How does a binder hold on to a helical surface where acidic side chains lie among aromatic and aliphatic ones? Burying the oily groups is favorable, but a carboxylate stripped of water needs a new partner. That is the problem posed by this site on a DUF2508 family protein, and the binder facing it is a nanobody.

Target sequence: MKILLEKLEKLERAEELANRAEADYISEPENEEFEKIFDRAYQNEFAAYDDLAKYIVQITSGEIDEKAARKLIHTKRNELKSLLQA

Starting nanobody: QVQLVESGGGLVQAGGSLRLSCTASGRSLNIPSMAWFRQAPGKEREFLATVRWGNDSPYYMDSVKGRFTISRDKGKNTVYLQMDSLKPEDTAVYYCTALEYSGKPKIYWGQGTQVTVSS

Modelled complex:
Amino acid sequence: MKILLEKLEKLERAEELANRAEADYISEPENEEFEKIFDRAYQNEFAAYDDLAKYIVQITSGEIDEKAARKLIHTKRNELKSLLQA
Amino acid sequence: QVQLVESGGGLVQAGGSLRLSCTASGRSLNIPSMAWFRQAPGKEREFLATVRWGNDSPYYMDSVKGRFTISRDKGKNTVYLQMDSLKPEDTAVYYCTALEYSGKPKIYWGQGTQVTVSS
């Protein structure tokens, strides 16, 4: 349960960084450094999302499949946190 | 190659609400995110909010947090900005953007829609 919370927090940090990097990049699109930072942040966010989804499948022994795990992360983060408490 | 069509702007009294919409069109679109900016007279363009992968990661600047809501429809190519509790300082031209990602990011801008909030 502690590992699930750590992975969720990692995803939330990656989302925040991707949002800030996106804003910088679209404000100054010819800035090659901003483009690189955004591209990396976008890939890191995807990786964190994928990692969390796969971990949920693992800890539920497949009772929640990968599609359902992605939906929980996407739409019901508070419900996901309740699974941590159960 | 991406065309953005904005609508929903207009004149509204303080405390009122408006809903802006923006649709991205073009061939073979991969649009991982859409965003809203605004520019008030004599000011620099201000980023407001972005949404990626449906509504799973909406992000807001503090200036509009709690008052504005960004969302996308199931098609992922239409973005909305619900603006509530409008103030005269929200008066600006509002721009939507679309980030296209096909191996390399590209940003497209709409023409803007005027929002005027009277007291």

All structures and binding outcomes here come from computation, not experiment. Numbering runs sequentially along each chain and follows no antibody scheme. Mutations are always in the nanobody, and the residues it touches are the target's. Each trial is compared with the parent, the best design so far.

## Trial 1

Does Pro58Thr + Tyr59Glu strengthen predicted binding? In CDR2, Pro58 has no steady contact, while Tyr59 rests against target Asn19.

Result: Yes, predicted binding strengthens, and this becomes the parent. Thr58 makes no steady contact and Glu59 only grazes Ala23. Elsewhere, binder Asn30 gains a hydrogen bond to Tyr42, while binder Thr50 loses one to Glu22. The mutated residues' own contacts do not explain the gain.

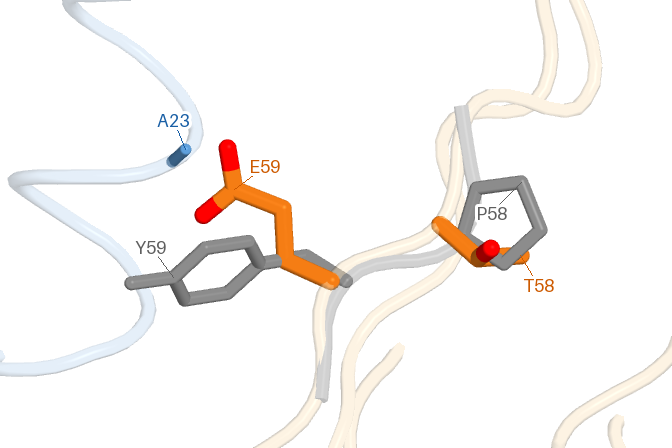
Tyr59Glu + Pro58Thr near target Ala23, with old side chains gray, new ones orange and target residues blue. In every panel, a dashed line is a polar contact in that particular model; a bond that most other predictions lack is treated as absent in the text.

## Trial 2

Would Ser57Asn + Thr97Arg tighten the modelled grip? Ser57 in CDR2 has no lasting contact in this parent, and Thr97 in CDR3 brushes target Ile26.

Result: No, the modelled grip weakens greatly, and no reliable pose emerges. A long, charged arginine may sit badly beside hydrophobic Ile26, though Asn57 could also contribute.

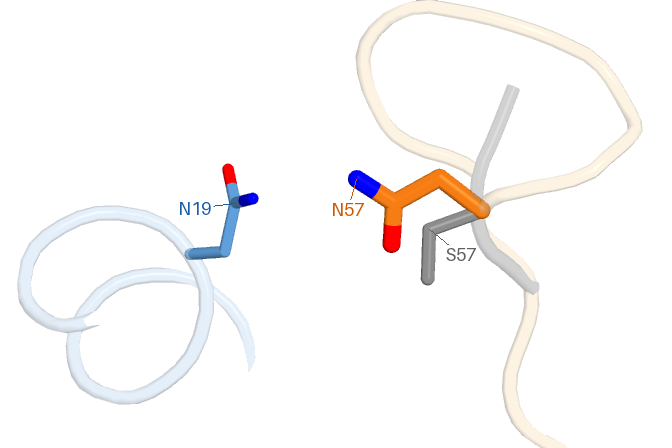
Ser57Asn beside target Asn19.

## Trial 3

Is Asn30Tyr + Leu99Trp + Tyr101Ile + Pro105Val expected to damage binding? Asn30 in CDR1 hydrogen-bonds to target Tyr42. In CDR3, Leu99, Tyr101 and Pro105 all press on Phe38 and its neighbors, and Tyr101 hydrogen-bonds to Asp39 and Gln43.

Result: It is; predicted binding suffers badly, and the placement becomes uncertain. Reshaping three side chains around one aromatic ring probably spoils their joint fit.

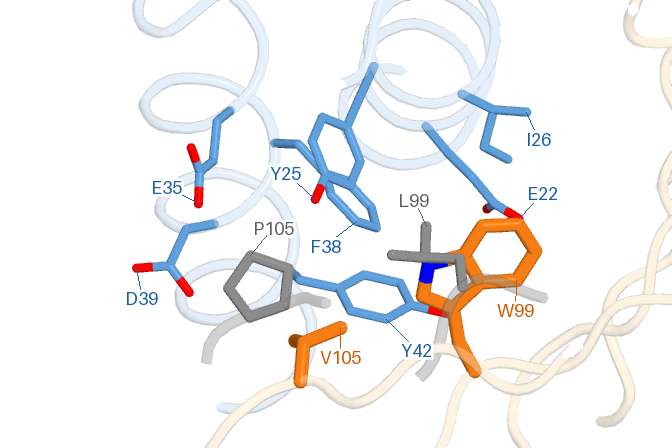
Pro105Val + Leu99Trp with target Tyr25, Phe38 and nearby residues.

## Trial 4

Does Asn55Thr + Lys106Ile compromise predicted binding relative to the parent? Asn55 in CDR2 just reaches target Asn19, and Lys106 in CDR3 skims Tyr25.

Result: Yes, severely, and the model finds no convincing pose. Such faint contacts cannot account for the loss. Both new residues branch close to the backbone, which might disturb their loops.

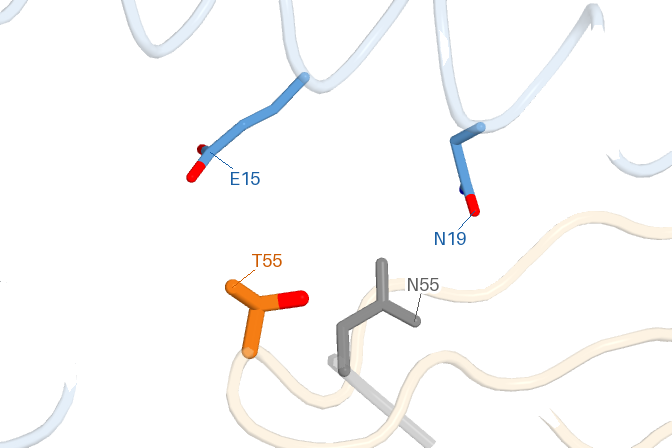
Asn55Thr near target Glu15 and Asn19.

## Trial 5

Does the Tyr101Glu + Lys106Arg variant lose predicted affinity? Tyr101 covers target Phe38, Asp39 and Tyr42 and hydrogen-bonds to Asp39 and Gln43. Lys106 lies at the edge of Tyr25.

Result: Yes, much predicted affinity is lost, along with any dependable pose. Glutamate removes a ring and would bring negative charge toward Asp39, a plausible cause, although Arg106 cannot be cleared.

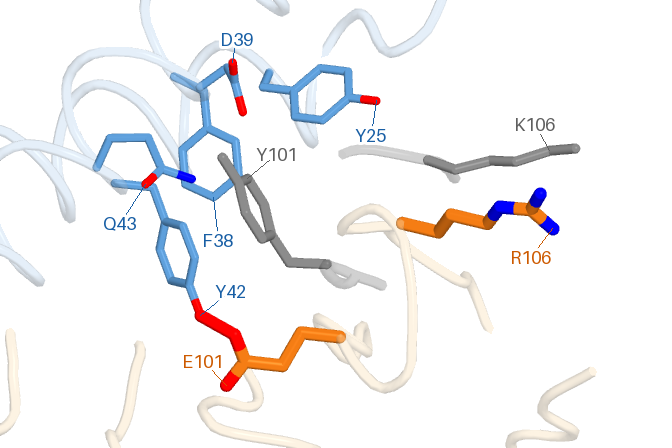
Tyr101Glu + Lys106Arg with target Tyr25, Phe38, Asp39, Tyr42 and Gln43.

## Trial 6

Claim: Thr50Val + Ile107Pro makes a better predicted binder than the parent. Agree or disagree? Thr50 in CDR2 leans on target Ile26, and Ile107 in CDR3 lies against Tyr25, Ile26 and Pro29.

Result: Disagree; it is predicted to bind far worse, with no settled position. Proline shortens the hydrophobic reach and constrains the backbone, so it seems the likelier cause.

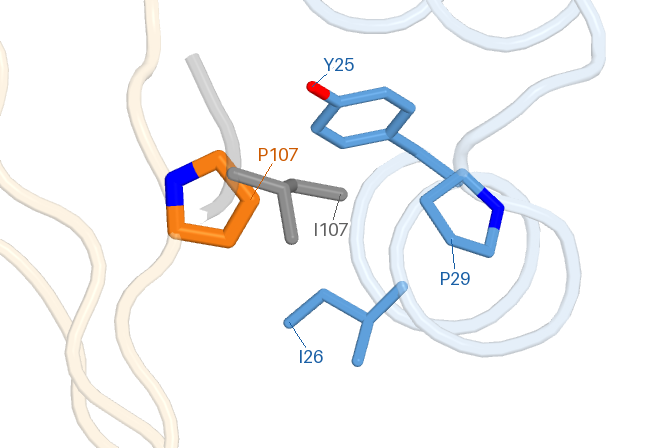
Ile107Pro beside target Tyr25, Ile26 and Pro29.

## Trial 7

Does Tyr101Trp + Pro105Leu strengthen computed binding? Tyr101 spans target Phe38, Asp39, Tyr42 and Gln43, while Pro105 nestles among Tyr25, Glu35, Phe38 and Asp39.

Result: No, computed binding gets weaker, and the pose is doubtful. Leucine would add oily bulk beside two carboxylates without offering them a partner, but this pair cannot show which mutation is responsible.

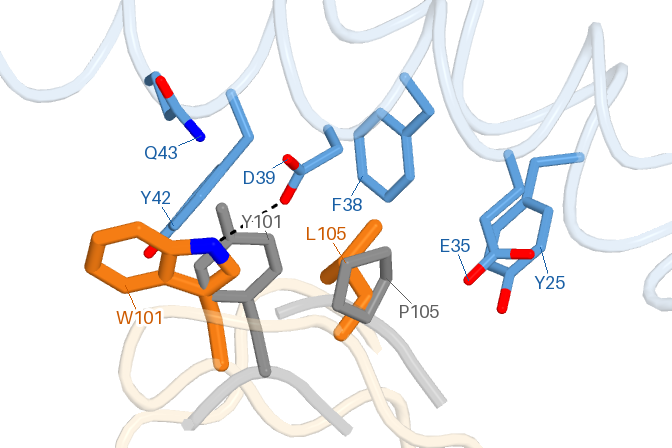
Tyr101Trp + Pro105Leu with target Tyr25, Glu35, Phe38, Asp39 and Tyr42.

## Trial 8

Would Asn30Thr + Lys106Arg improve the predicted grip? Asn30 hydrogen-bonds to target Tyr42, and Lys106 has only a glancing contact with Tyr25.

Result: No, the predicted grip is much weaker, with no trustworthy pose. Threonine may miss the hydrogen bond. However, this is the third large loss involving position 106, which could matter in ways its contacts do not reveal.

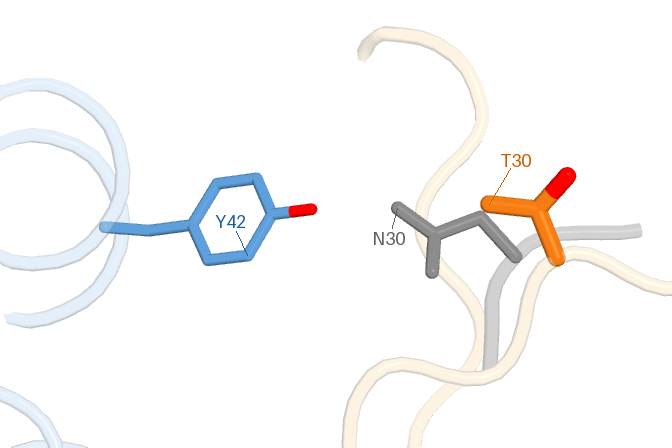
Asn30Thr near target Tyr42.

## Trial 9

Does Pro32Tyr + Gly54Asp + Pro105Lys + Ile107Leu damage modelled binding? Pro32 in CDR1 touches target Tyr42, and Gly54 in CDR2 has no regular partner. Pro105 meets Tyr25, Glu35, Phe38 and Asp39, and Ile107 meets Tyr25, Ile26 and Pro29.

Result: It doesn't; modelled binding improves, and all four mutations pass to the new parent. Lys105 lies along Tyr25 and Phe38 and forms salt bridges with Glu35 and Asp39. Lysine seems suited to this mixed patch, offering a hydrocarbon stem to the rings and a positive tip to the acids.

Tyr32 spreads over Glu22, Phe38 and Tyr42, Asp54 meets His74 with a backbone hydrogen bond, and Leu107 keeps only Ile26. Binder Thr50 regains its hydrogen bond to Glu22, while binder Asn30 loses its own to Tyr42. No single mutation can take the credit.

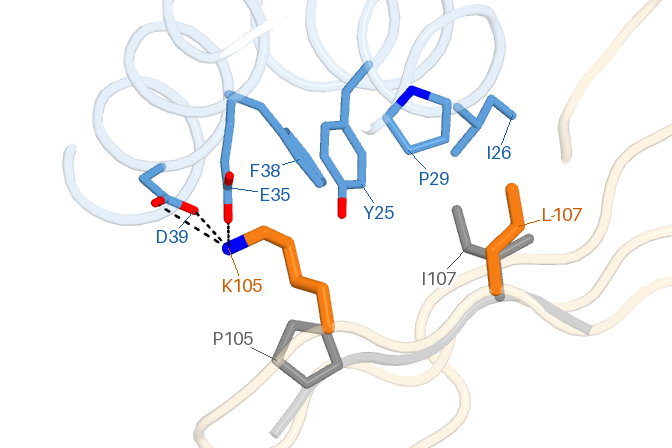
Pro105Lys + Ile107Leu with target Tyr25, Ile26, Glu35, Phe38 and Asp39.

## Trial 10

Does Tyr101His + Leu107Phe compromise the parent's predicted binding? Tyr101 now rests on target Phe38 and Tyr42 and hydrogen-bonds to Asp39, while Leu107 touches Ile26.

Result: Yes, predicted binding falls sharply, and the arrangement is uncertain. Histidine's smaller, more polar ring may cover the aromatic patch poorly, and phenylalanine may crowd Ile26.

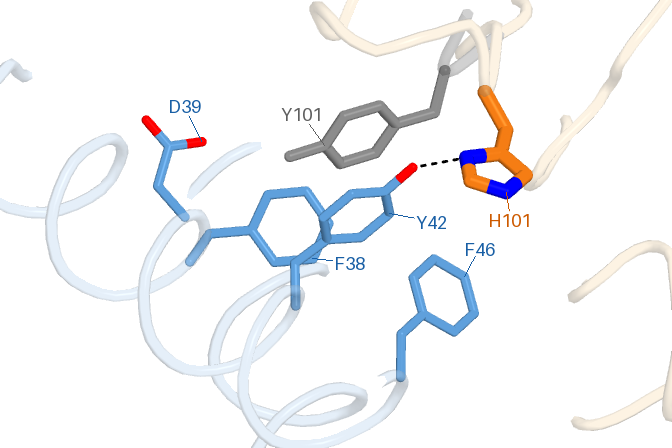
Tyr101His near target Phe38, Asp39, Tyr42 and Phe46.

## Trial 11

Does Ala35Trp + Arg52Tyr + Leu99Lys + Leu107Phe cost predicted affinity? Ala35 in CDR1 grazes target Ile26, and Leu107 sits against it. Arg52 in CDR2 hydrogen-bonds to Asn19 and forms a salt bridge with Glu45. Leu99 contacts Glu22 and Phe38.

Result: Yes, predicted affinity drops steeply, leaving no credible pose. Any of several things could be responsible: the missing charge at 52, two added rings near Ile26, or a charge replacing leucine against Phe38.

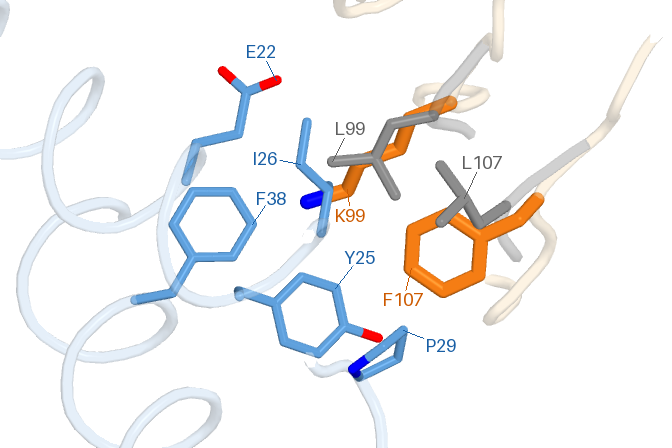
Leu99Lys + Leu107Phe with target Glu22, Tyr25, Ile26 and Phe38.

## Trial 12

Claim: Thr50Val + Asp54Glu should outbind the parent in the model. Agree or disagree? Thr50 touches and hydrogen-bonds to target Glu22, and Asp54 touches His74 with a backbone hydrogen bond.

Result: Disagree; predicted binding is about equal, and the parent stays. Val50 hardly reaches Glu22, and Glu54 rests on His74 without the hydrogen bond. Neither bond appears essential, and the tolerance of valine here adds to the suspicion on Pro107 in trial 6.

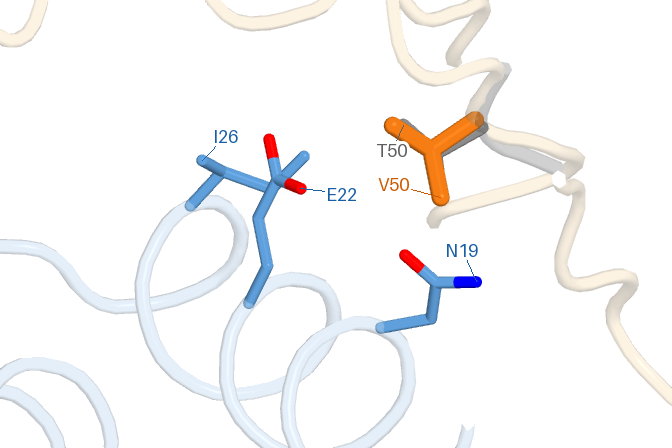
Thr50Val near target Asn19, Glu22 and Ile26.

## Trial 13

Does Thr58Ser + Tyr101Gln strengthen predicted binding? Thr58 skirts target Asn19, while Tyr101 covers Phe38 and Tyr42 and hydrogen-bonds to Asp39.

Result: No, predicted binding gets far weaker, and the model cannot place the binder reliably. Glutamine can donate a hydrogen bond but has no ring, suggesting that broad nonpolar surface matters more at 101.

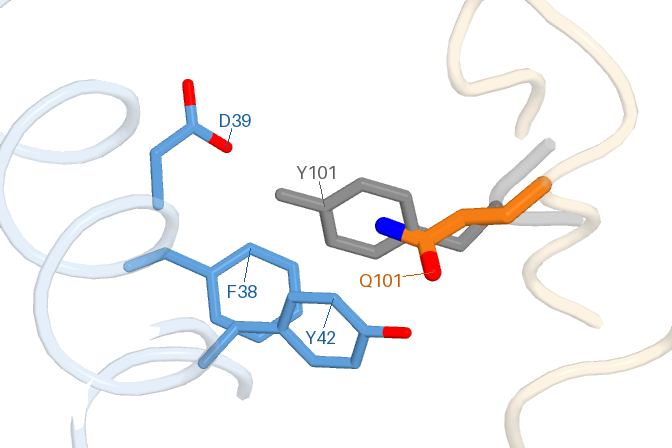
Tyr101Gln beside target Phe38, Asp39 and Tyr42.

## Trial 14

Would Ser33Gly + Arg52Lys + Asn55Ser + Tyr101Leu firm up the computed grip? Ser33 in CDR1 hydrogen-bonds to target Glu22, and Arg52 engages Asn19 and Glu45. Asn55 brushes Glu15, Glu45 and His74, and Tyr101 engages Phe38, Asp39 and Tyr42.

Result: No, the computed grip weakens. Lys52 preserves both polar links and adds a hydrogen bond to the Glu15 backbone, while Ser55 stays marginal. Gly33 loses the bond to Glu22, and Leu101 touches Phe38 and Tyr42 without bonding to Asp39. The smaller side chains at 33 and 101 are plausible causes.

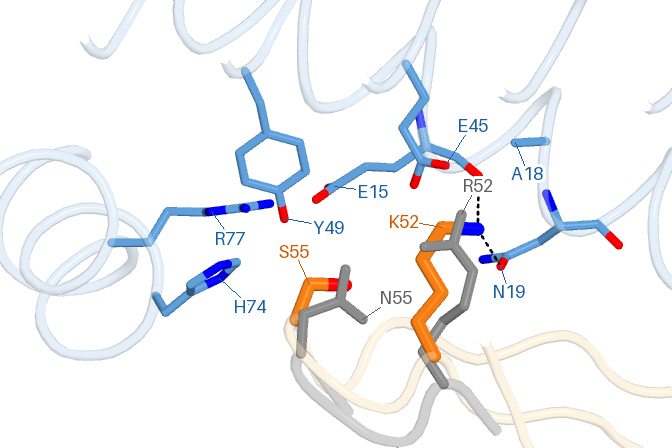
Arg52Lys + Asn55Ser with target Glu15, Asn19, Glu45 and His74.

## Trial 15

Is Glu59Tyr + Tyr101Trp predicted to damage binding? Glu59 now lies against target Asn19, and Tyr101 sits on Phe38 and Tyr42, hydrogen-bonded to Asp39.

Result: It isn't; predicted binding improves, and this becomes the parent. The restored Tyr59 stretches across Asn19, Arg20 and Ala23. Trp101 covers Phe38 and Tyr42 with no bond to Asp39, so wider aromatic surfaces may outweigh that bond. Tryptophan also appeared in the weaker variant of trial 7, so its value may depend on its neighbors.

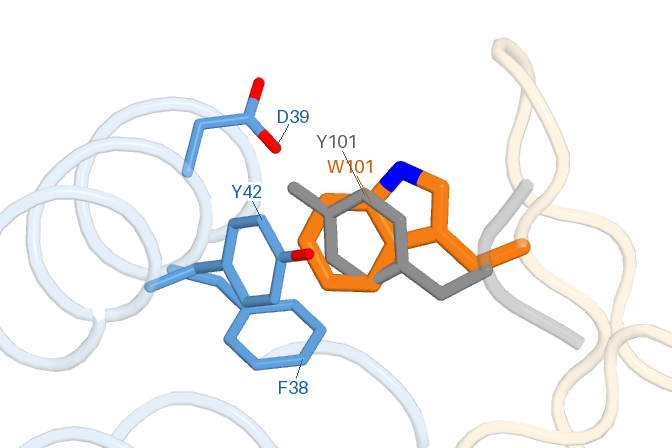
Tyr101Trp beside target Phe38, Asp39 and Tyr42.

## Trial 16

Does Tyr59Asn + Thr97Leu compromise modelled binding relative to the parent? Tyr59 covers target Asn19, Arg20 and Ala23, and Thr97 just reaches Ile26.

Result: No, modelled binding roughly matches the parent, which is kept. Asn59 hydrogen-bonds to the Asn19 backbone, Leu97 settles against Ile26, and binder Thr50 loses Glu22. Gains and losses may cancel. Leucine seems to suit the Ile26 surface better than the arginine of trial 2.

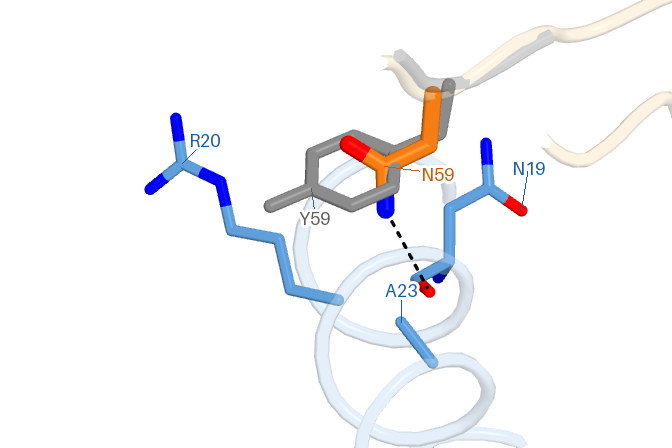
Tyr59Asn near target Asn19, Arg20 and Ala23.

## Trial 17

Does the Tyr32Glu + Leu99Ile variant lose predicted affinity? Tyr32 lies on target Glu22, Phe38 and Tyr42, and Leu99 on Glu22 and Phe38.

Result: Yes, the predicted loss is large, and no clear pose remains. Glutamate would replace a ring with a negative charge next to Glu22, and isoleucine's different branching may also fit poorly.

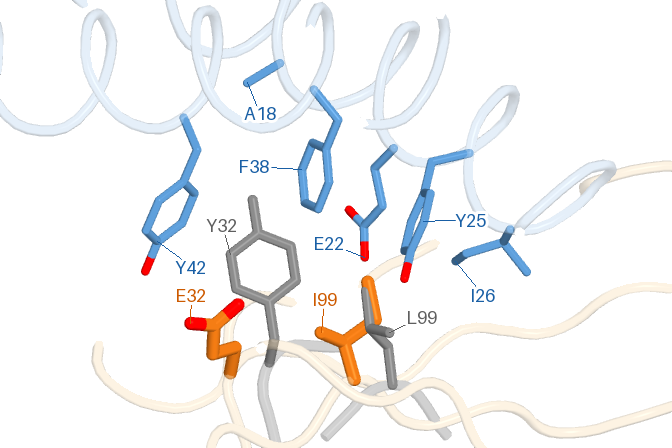
Leu99Ile + Tyr32Glu with target Glu22, Phe38, Tyr42 and nearby residues.

## What this target wants

The best design comes from trial 15 and carries Pro32Tyr + Gly54Asp + Pro58Thr + Tyr101Trp + Pro105Lys + Ile107Leu. It is predicted to bind far better than the start, though its modelled interface is only moderately certain.

Final nanobody: QVQLVESGGGLVQAGGSLRLSCTASGRSLNIYSMAWFRQAPGKEREFLATVRWDNDSTYYMDSVKGRFTISRDKGKNTVYLQMDSLKPEDTAVYYCTALEWSGKKKLYWGQGTQVTVSS

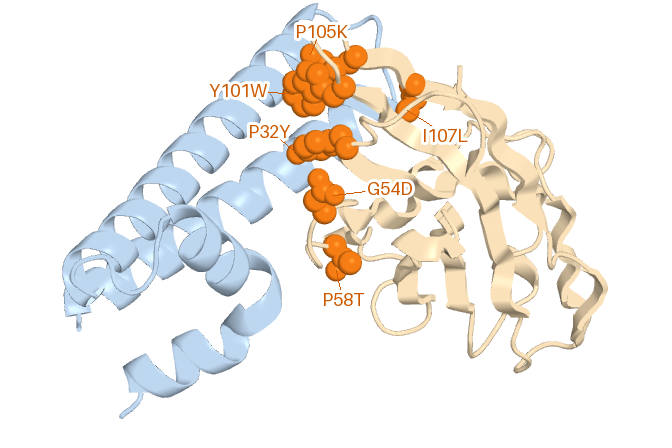
The final complex, with the target pale blue, the binder pale orange and side chains that differ from the start as orange spheres.

The predictions favor covering target Phe38 and Tyr42 with large aromatic residues at binder positions 32 and 101, with Leu99 alongside on Phe38. Around target Ile26 they favor leucine or isoleucine at 107, supported by the binder's framework Phe37 and Phe47.

For the target's acids, they favor binder Lys105 between Glu35 and Asp39, a positive residue at 52 facing Glu45, and binder Ser33 hydrogen-bonded to Glu22. Binder positions 50, 54 and 59 appear more forgiving.

The predictions argue against acids at 32 or 101, smaller side chains at 101, proline or phenylalanine at 107, arginine at 97, and replacing Leu99 or Lys106. Every mutation came with others, so these preferences remain inferences from combinations.